Reshaping a nanobody against a CHRD domain

A methionine sits on a loop of the target, a CHRD domain-containing protein from Qipengyuania, offering a flexible, greasy side chain beside strands rich in tyrosines and polar residues. The binder is a nanobody that meets this surface with its framework, CDR2 and CDR3. All structures and binding outcomes here are computed predictions, not measurements.

Target sequence: MKLRPWVIALTGIAVAALYMGASAQSGSVLSANLYGEDVVGGGAGEEAYGDFNAYAEPAAQSLCYYLEAKGVGEVTSAHVHSGKRGKNGRELVALQMSAMDETCTGVSGETIDAMIARPADYYVDVHTDAYPRGALRGQLSG

Starting nanobody: QVQLQESGGGLVQAGGSLRLSCAASGSISGINYMGWYRQAPGKQREFVAISKGRYSFHAGSVKGRFTISRDNAKNTVYLQMNSLEPEDTAVYYCNVRVNGQQYWGQGTQVTVSA

Predicted structure:
């Protein structure tokens, strides 16, 4: 009972200081190089490639990114998926092609935290009419 | 027209360091994208590091070893390459994007010997 004031004061001050330091690290970059050879079952040929570069902020529930593909013709859709290299998995985020301008989309903080913690468990892919099951793919890295 | 002047490539032993530079001149008002790509023999071109808007991006294979930086007053982008490995051997290309167009340097050879 007599130690309650000291415990409260110590806990409040120390926790607040540590929490403020941790919150300064709430956003992270995520990147991928995309290739046809990384598509499960095969994708576009050796002349095709793409890249994905994003800034993810869990507290803001925001993923702001650039996505570019070359040598694949018109892209019909693009996504972030869960899935380790060589495995297909669930769609998590719909993406738009955005080579010259930043595009931002809402993503739950939990999903962003998972991508930041284990980026290699997630991948970006790009689909075209010629490759409806995937033209290009790359695992995320942070 | 945009002109790119690359420098800093060469031969280095594994574990060594190099610093690449690429200076842009000409019709360069409002450059927002400067970066480095590389192409090893028999492989596709891949991004290495990009400075785009307020962000810097690094490929997973070079993160922690390579650092991109830029001097906007000189319209110059740098790639500091540390802890070089033989797998980093490639032609490194500067890429600049401005006014809806992209421009490539002629490439500079980096060779890392075991």
């Amino acid at each position: 009972m007599k130690l309650r004031p000291w415990v409260i004061a110590l806990t409040g001050i120390a926790v607040a200081a540590l929490y403020m330091g941790a919150s300064a690290q709430s956003g992270s970059v995520l990147s991928a190089n995309l290739y046809g050879e990384d598509v499960v079952g095969g994708g576009a040929g050796e002349e095709a490639y793409g890249d994905f570069n994003a800034y993810a902020e869990p507290a803001a529930q925001s993923l702001c990114y650039y996505l570019e593909a070359k040598g694949v013709g018109e892209v019909t859709s693009a996504h972030v998926h869960s899935g380790k290299r060589g495995k297909n998995g669930r769609e998590l985020v719909a993406l738009q092609m955005s080579a010259m301008d930043e595009t931002c989309t809402g993503v739950s903080g939990e999903t962003i935290d998972a991508m930041i913690a284990r980026p290699a468990d997630y991948y970006v892919d790009v689909h075209t009419d010629a490759y409806p099951r995937g033209a290009l793919r790359g695992q995320l890295s942070g | 027209q945009v002109q790119l002047q690359e420098s800093g490539g060469g031969l280095v032993q594994a574990g060594g360091s190099l610093r690449l530079s690429c200076a842009a001149s000409g019709s360069i008002s409002g450059i927002n994208y400067m970066g480095w790509y590389r192409q090893a023999p028999g492989k596709q071109r891949e991004f290495v590091a990009i400075s785009k808007g307020r962000y810097s991006f690094h490929a997973g294979s070079v993160k922690g070893r390579f650092t991109i930086s830029r001097d906007n007053a000189k319209n110059t982008v740098y790639l500091q390459m540390n802890s070089l490995e033989p797998e980093d051997t490639a032609v490194y290309y500067c890429n600049v994007r401005v006014n809806g167009q992209q421009y490539w340097g002629q490439g500079t050879q980096v060779t890392v010997s075991a």

Numbering runs sequentially along each chain rather than by an antibody scheme. Residues belong to the binder unless marked as the target's. Each variant is built on and compared with the baseline, the best design so far, which changes only when mutations are said to carry forward.

Variant 1. Consider Y55W, F57E and A59S, all in CDR2. Y55 rests against target Y55, F57 covers target V29, N53, A54 and Y66, and A59 grazes target N33 and S141. Predicted affinity is sharply lowered, and no reliable pose emerges. Putting a charge on the largely nonpolar patch under F57 is a plausible cause, though the mutations cannot be separated.

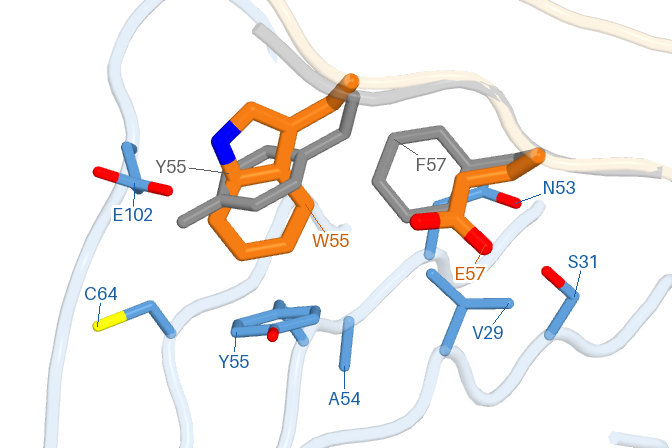
F57E and Y55W on the baseline pose near target V29, N53, A54 and Y55, with old side chains gray, new ones orange and target residues blue. Throughout, dashed lines are the polar contacts of just the one model drawn; only those that persist from model to model count as bonds in the text.

Variant 2. Binding is evaluated for I50F, Y55F and F57I. I50 only brushes target N53, while the two aromatics hold the contacts just described. The combination hurts predicted binding and leaves the pose uncertain. Isoleucine keeps position 57 hydrophobic, but may be a poor substitute for a flat ring.

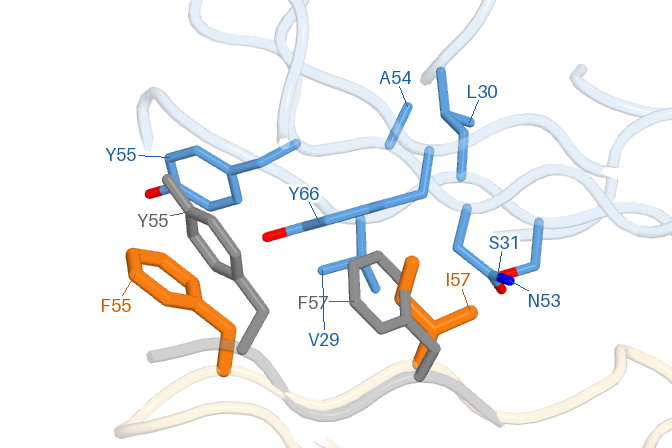
F57I and Y55F on the baseline pose, with target V29, N53, Y55 and Y66.

Variant 3. I50L, S56V and F57L replace two light contacts, I50 with target N53 and S56 with target V29, along with the F57 ring. With these in place, modelled binding falls steeply. No dependable pose shows why, but the loss of the ring is again a suspect.

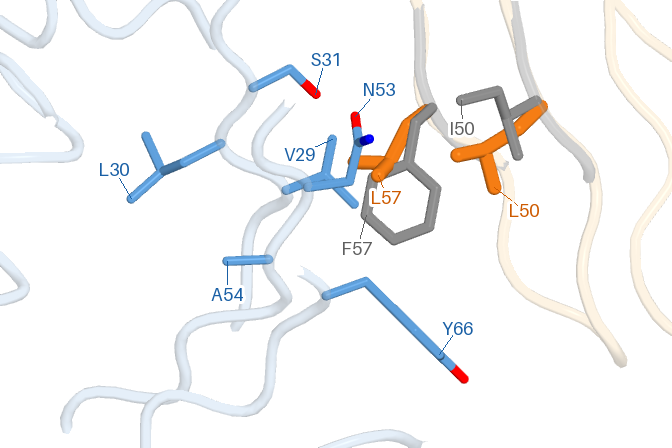
F57L and I50L on the baseline pose, with target V29, N53, A54 and Y66.

Variant 4. Y55H and S56G alter the tyrosine lying against target Y55 and the serine skimming target V29. For this variant, the predicted strength of binding shrinks greatly, and the model cannot place the nanobody with confidence. Glycine may make CDR2 too flexible, although neither mutation is tested alone.

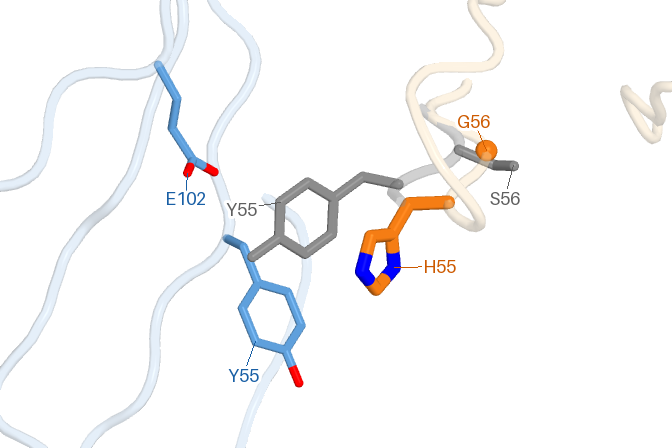
Y55H and S56G on the baseline pose, with target Y55 and E102.

Variant 5. I50M and S56V change residues that only graze target N53 and V29, respectively. From what the model says, the pair likely diminishes binding severely, with no trustworthy pose. Such faint contacts do not explain so large an effect.

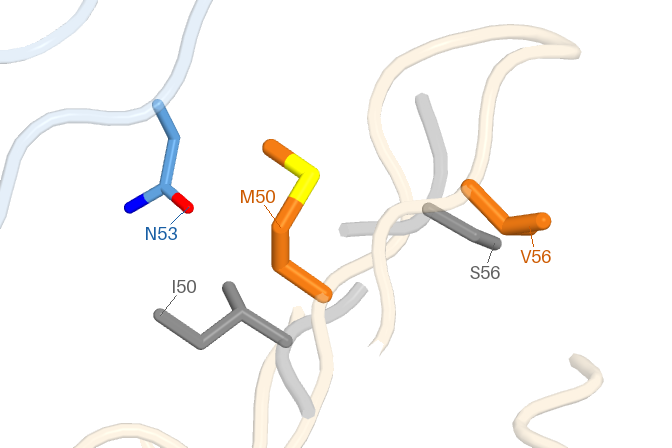
I50M and S56V, with target N53.

Variant 6. Consider K52M, F57L and A59H. K52 lies against target Y66 and hydrogen-bonds to the backbone of target A99, F57 covers its patch, and A59 skims target N33 and S141. Computed affinity is greatly lowered, and the pose is unresolved. Methionine has roughly lysine's reach but cannot donate that hydrogen bond, which may compound the loss of the ring.

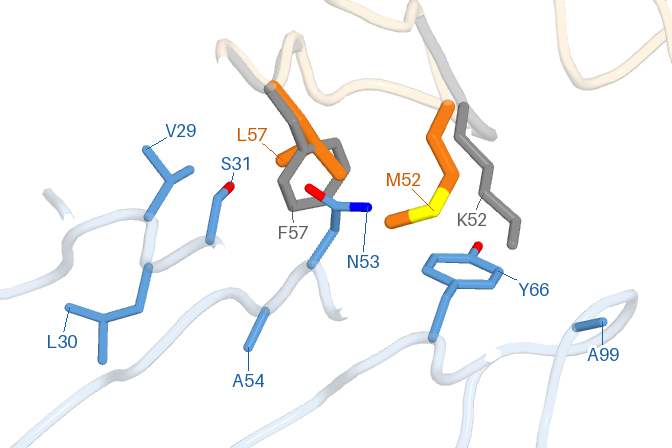
F57L and K52M on the baseline pose, with target V29, N53, Y66 and A99.

Variant 7. Binding is evaluated for I50T, K52S and G100M. I50 brushes target N53, K52 reaches target Y66 and A99, and G100 in CDR3 just meets the loop methionine, target M100. The set badly hurts predicted binding and yields no credible pose. Serine is probably too short to do the lysine's work.

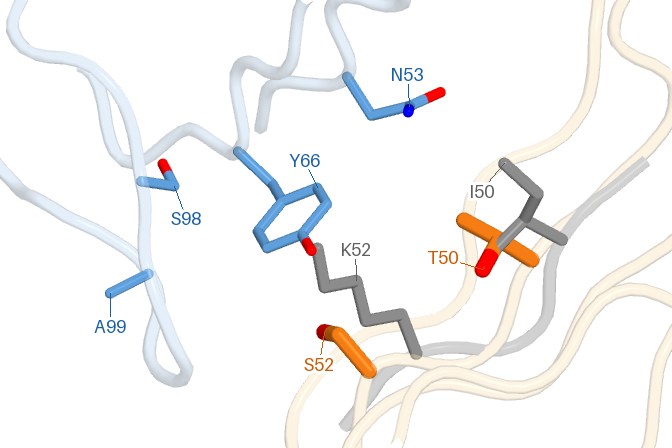
K52S and I50T, with target N53, Y66 and A99.

Variant 8. Y55H, S56V and G100Q change the contact with target Y55 and the faint ones with target V29 and M100. With these in place, predicted binding rises, and all three carry forward. H55 still rests on target Y55, V56 still grazes target V29, Q100 now lies against target M100, and framework F47 gains contact with target N53. The added packing from glutamine is an attractive explanation, since the other two mutations also appear in losing variants, but it is not isolated.

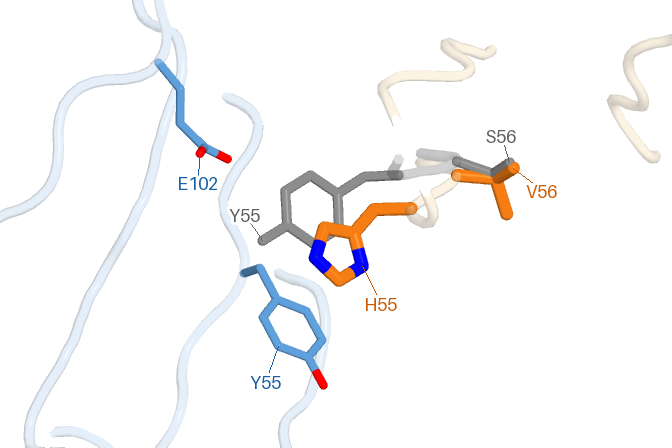
Y55H and S56V, with target Y55 and E102.

Variant 9. R97P and Q102F both fall in CDR3. R97 forms a salt bridge with target E68 and leans on target M100, while Q102 hydrogen-bonds to that same glutamate. For this variant, modelled binding shrinks drastically, without a convincing pose. Neither new side chain can hydrogen-bond to the carboxylate, and proline may also distort the backbone.

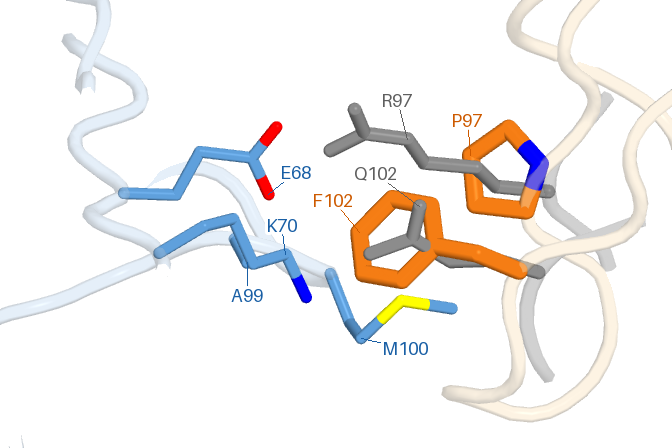
Q102F and R97P on the baseline pose, with target E68, K70 and M100.

Variant 10. H55F, Q100G and Q101R replace the histidine against target Y55, the glutamine against target M100, and its neighbour, which only brushes that methionine. From what the model says, they likely diminish binding greatly, and the pose becomes doubtful. Returning to glycine removes a packing side chain, which may account for part of the loss.

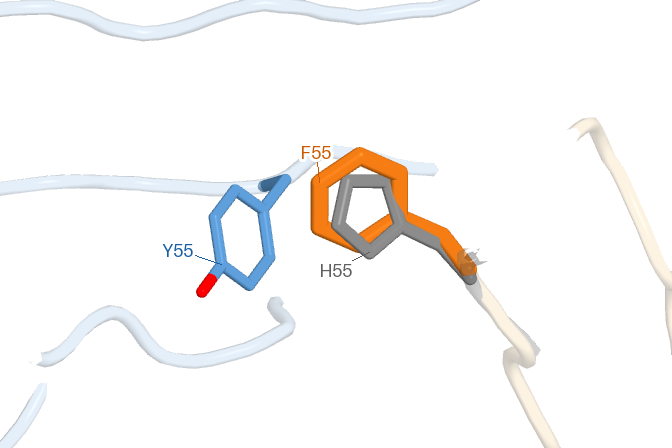
H55F on the baseline pose, with target Y55.

Variant 11. Consider I50L and H55V, at the light contact with target N53 and the ring contact with target Y55. Expected affinity is much lowered, and no firm pose results. Valine may be too small to reach the tyrosine, or position 50 may be sensitive even to an isomer of isoleucine.

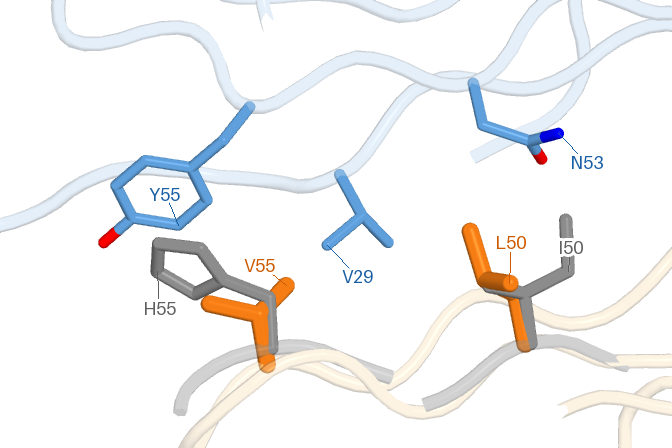
H55V and I50L on the baseline pose, with target V29, N53 and Y55.

Variant 12. Binding is evaluated for Y33M and Q102D. Y33, in CDR1, has no steady target contact, and Q102 hydrogen-bonds to target E68. The pair helps predicted binding and carries forward. M33 also lacks steady contact, but D102 forms a salt bridge with target K70, despite sitting near the like charge of target E68. Meanwhile K52 pairs with that glutamate, and framework E46 adds packing against target Y35. The new charge pairs plausibly outweigh the repulsion, though M33 could contribute indirectly.

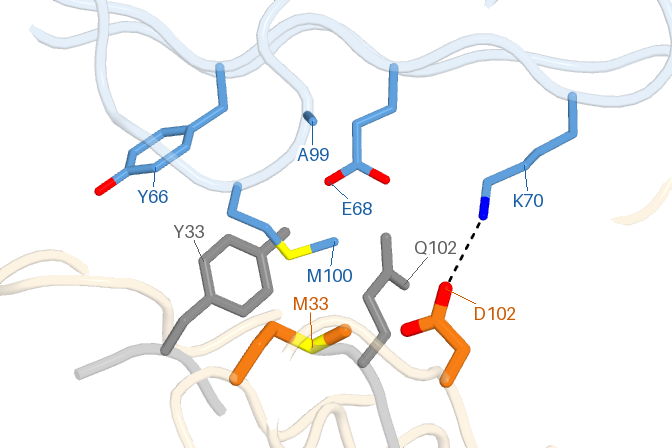
Q102D and Y33M, with target Y66, E68 and K70.

Variant 13. G53Y, H55N and R97E replace a glycine grazing target Y66, the histidine on target Y55, and the arginine that bridges to target E68, touches target M100 and now lies near target K70. With these in place, computed binding falls heavily, and the placement is unreliable. A second acid beside target E68 may be too much, and tyrosine may not fit the glycine's space.

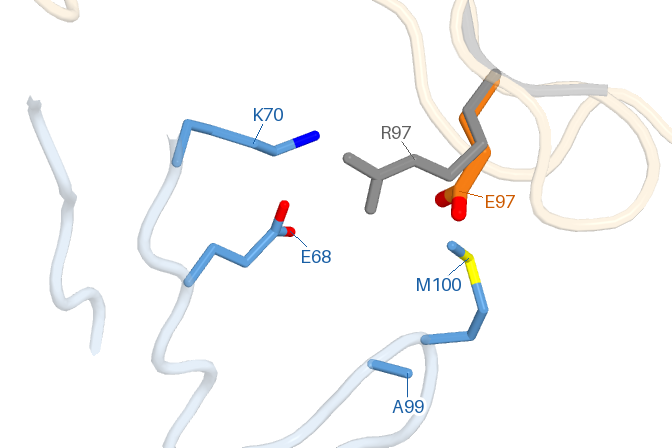
R97E on the baseline pose, with target E68, K70 and M100.

Variant 14. R54A, R97Y and D102E change an arginine that skims target E102, the arginine between target E68, K70 and M100, and the aspartate paired with target K70. For this variant, the predicted strength of binding grows greatly, and all three carry forward. Y97 hydrogen-bonds to target E68 and lies against target M100, keeping both partners without putting a positive charge near target K70. Binder E102 retains the salt bridge and remains near target E68, while A54 has no steady contact. Relieving the repulsion at position 97 may be what matters, as the gain comes even though K52 loses its salt bridge to target E68.

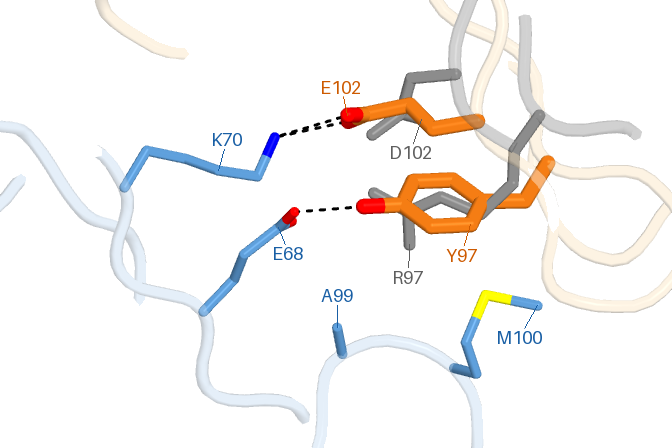
R97Y and D102E, with target E68, K70 and M100.

Variant 15. F57H and Y97F alter the ring over target V29, N53, A54 and Y66 and the tyrosine engaging target E68 and M100. From what the model says, they likely diminish binding sharply, leaving no secure pose. Histidine is smaller and more polar than phenylalanine, and F97 lacks the hydroxyl for the hydrogen bond. Either could be responsible.

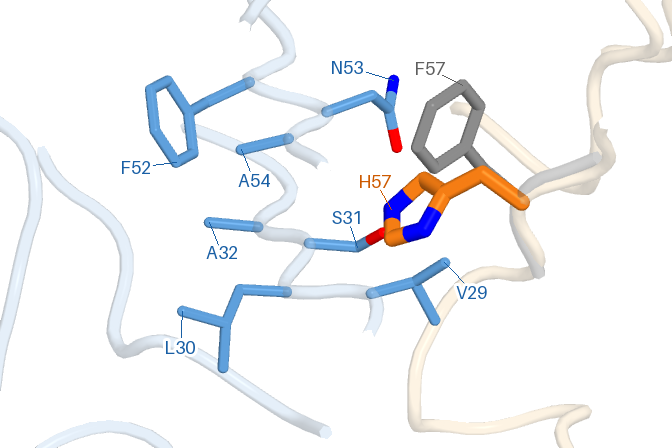
F57H on the baseline pose, with target V29, S31, N53 and A54.

Variant 16. Consider I50W, K52N and Q100E. I50 grazes target D51 and N53, K52 holds target Y66 and A99, and Q100 rests on target M100. Predicted affinity is greatly lowered. W50 spreads over target N53, Y66 and M100, and N52 hydrogen-bonds to target Y66, but the bond to target A99 is gone. E100 sits near the like charge of target D101, and F47 loses target S31. The tryptophan's extra packing apparently cannot offset these costs.

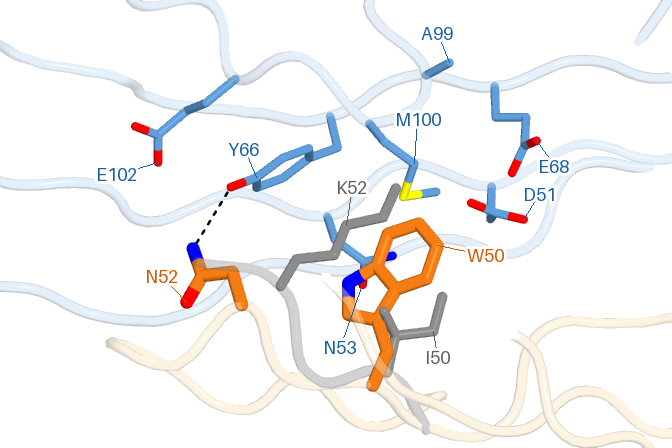
I50W and K52N, with target N53, Y66, A99 and M100.

Variant 17. Binding is evaluated for F57W and Y97F, again changing the ring on the target V29 patch and the tyrosine bonded to target E68. The pair badly hurts predicted binding. W57 keeps the old partners and adds a hydrogen bond to the backbone of target A54, while F97 retains only target M100. F47 loses target N53, and K52 loses its bond to target A99. The larger ring may displace its neighbours, or the missing hydroxyl, shared with variant 15, may be the main cost.

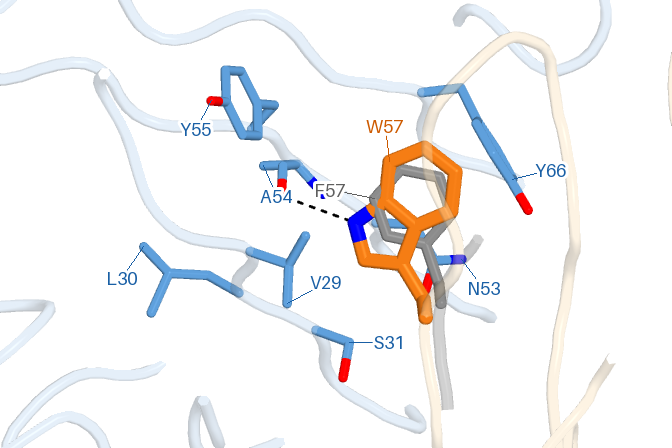
F57W, with target V29, N53, A54 and Y66.

Variant 18. H55I, F57T and H58N replace the rings against target Y55 and the target V29 patch, plus a histidine brushing target S31. With these in place, modelled binding falls far, and no pose is well supported. Branched side chains probably cannot reproduce the broad contact of the rings.

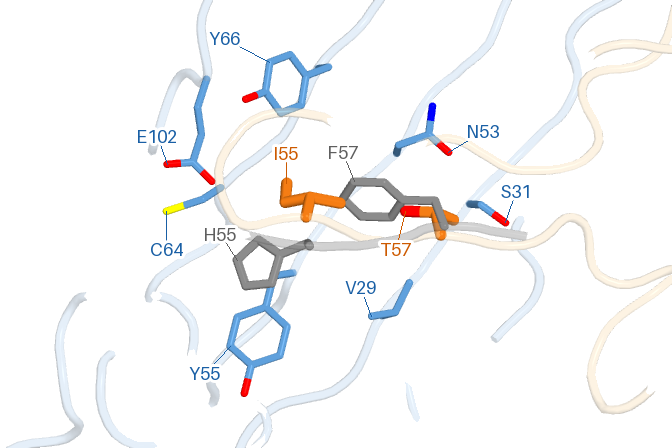
F57T and H55I, with target V29, N53, Y55 and Y66.

The best design overall is variant 14, which differs from the start by Y33M, R54A, Y55H, S56V, R97Y, G100Q and Q102E. It is predicted to bind far better, with a confidently modelled interface.

Final nanobody: QVQLQESGGGLVQAGGSLRLSCAASGSISGINMMGWYRQAPGKQREFVAISKGAHVFHAGSVKGRFTISRDNAKNTVYLQMNSLEPEDTAVYYCNVYVNQQEYWGQGTQVTVSA

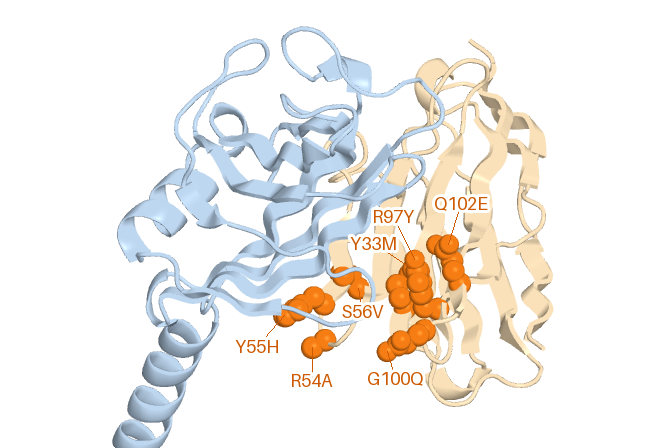
The final complex, with the target pale blue, the binder pale orange and the mutated side chains as orange spheres.

For this target, the predictions favor keeping the framework contacts: Y37 hydrogen-bonded to target D51, Q44 and E46 against target Y35, F47 across target S31, N33, D51 and N53, and G60 and K63 bonded to target S141 and G142. None of these is mutated, so their importance is inferred from structure alone.

In CDR2, they favor phenylalanine at 57, lysine at 52 reaching the backbone of target A99, a ring such as histidine at 55, and isoleucine at 50. Every variant changing 50, 52 or 57 fares worse, though always with other mutations present. In CDR3, they favor tyrosine at 97 to serve both target E68 and M100, neutral glutamine at 100 against that methionine, and an acid at 102 for target K70. They argue against acids at 97 or 100, leaving target E68 without a hydrogen-bond donor, and adding bulk to CDR2 merely to gain contacts.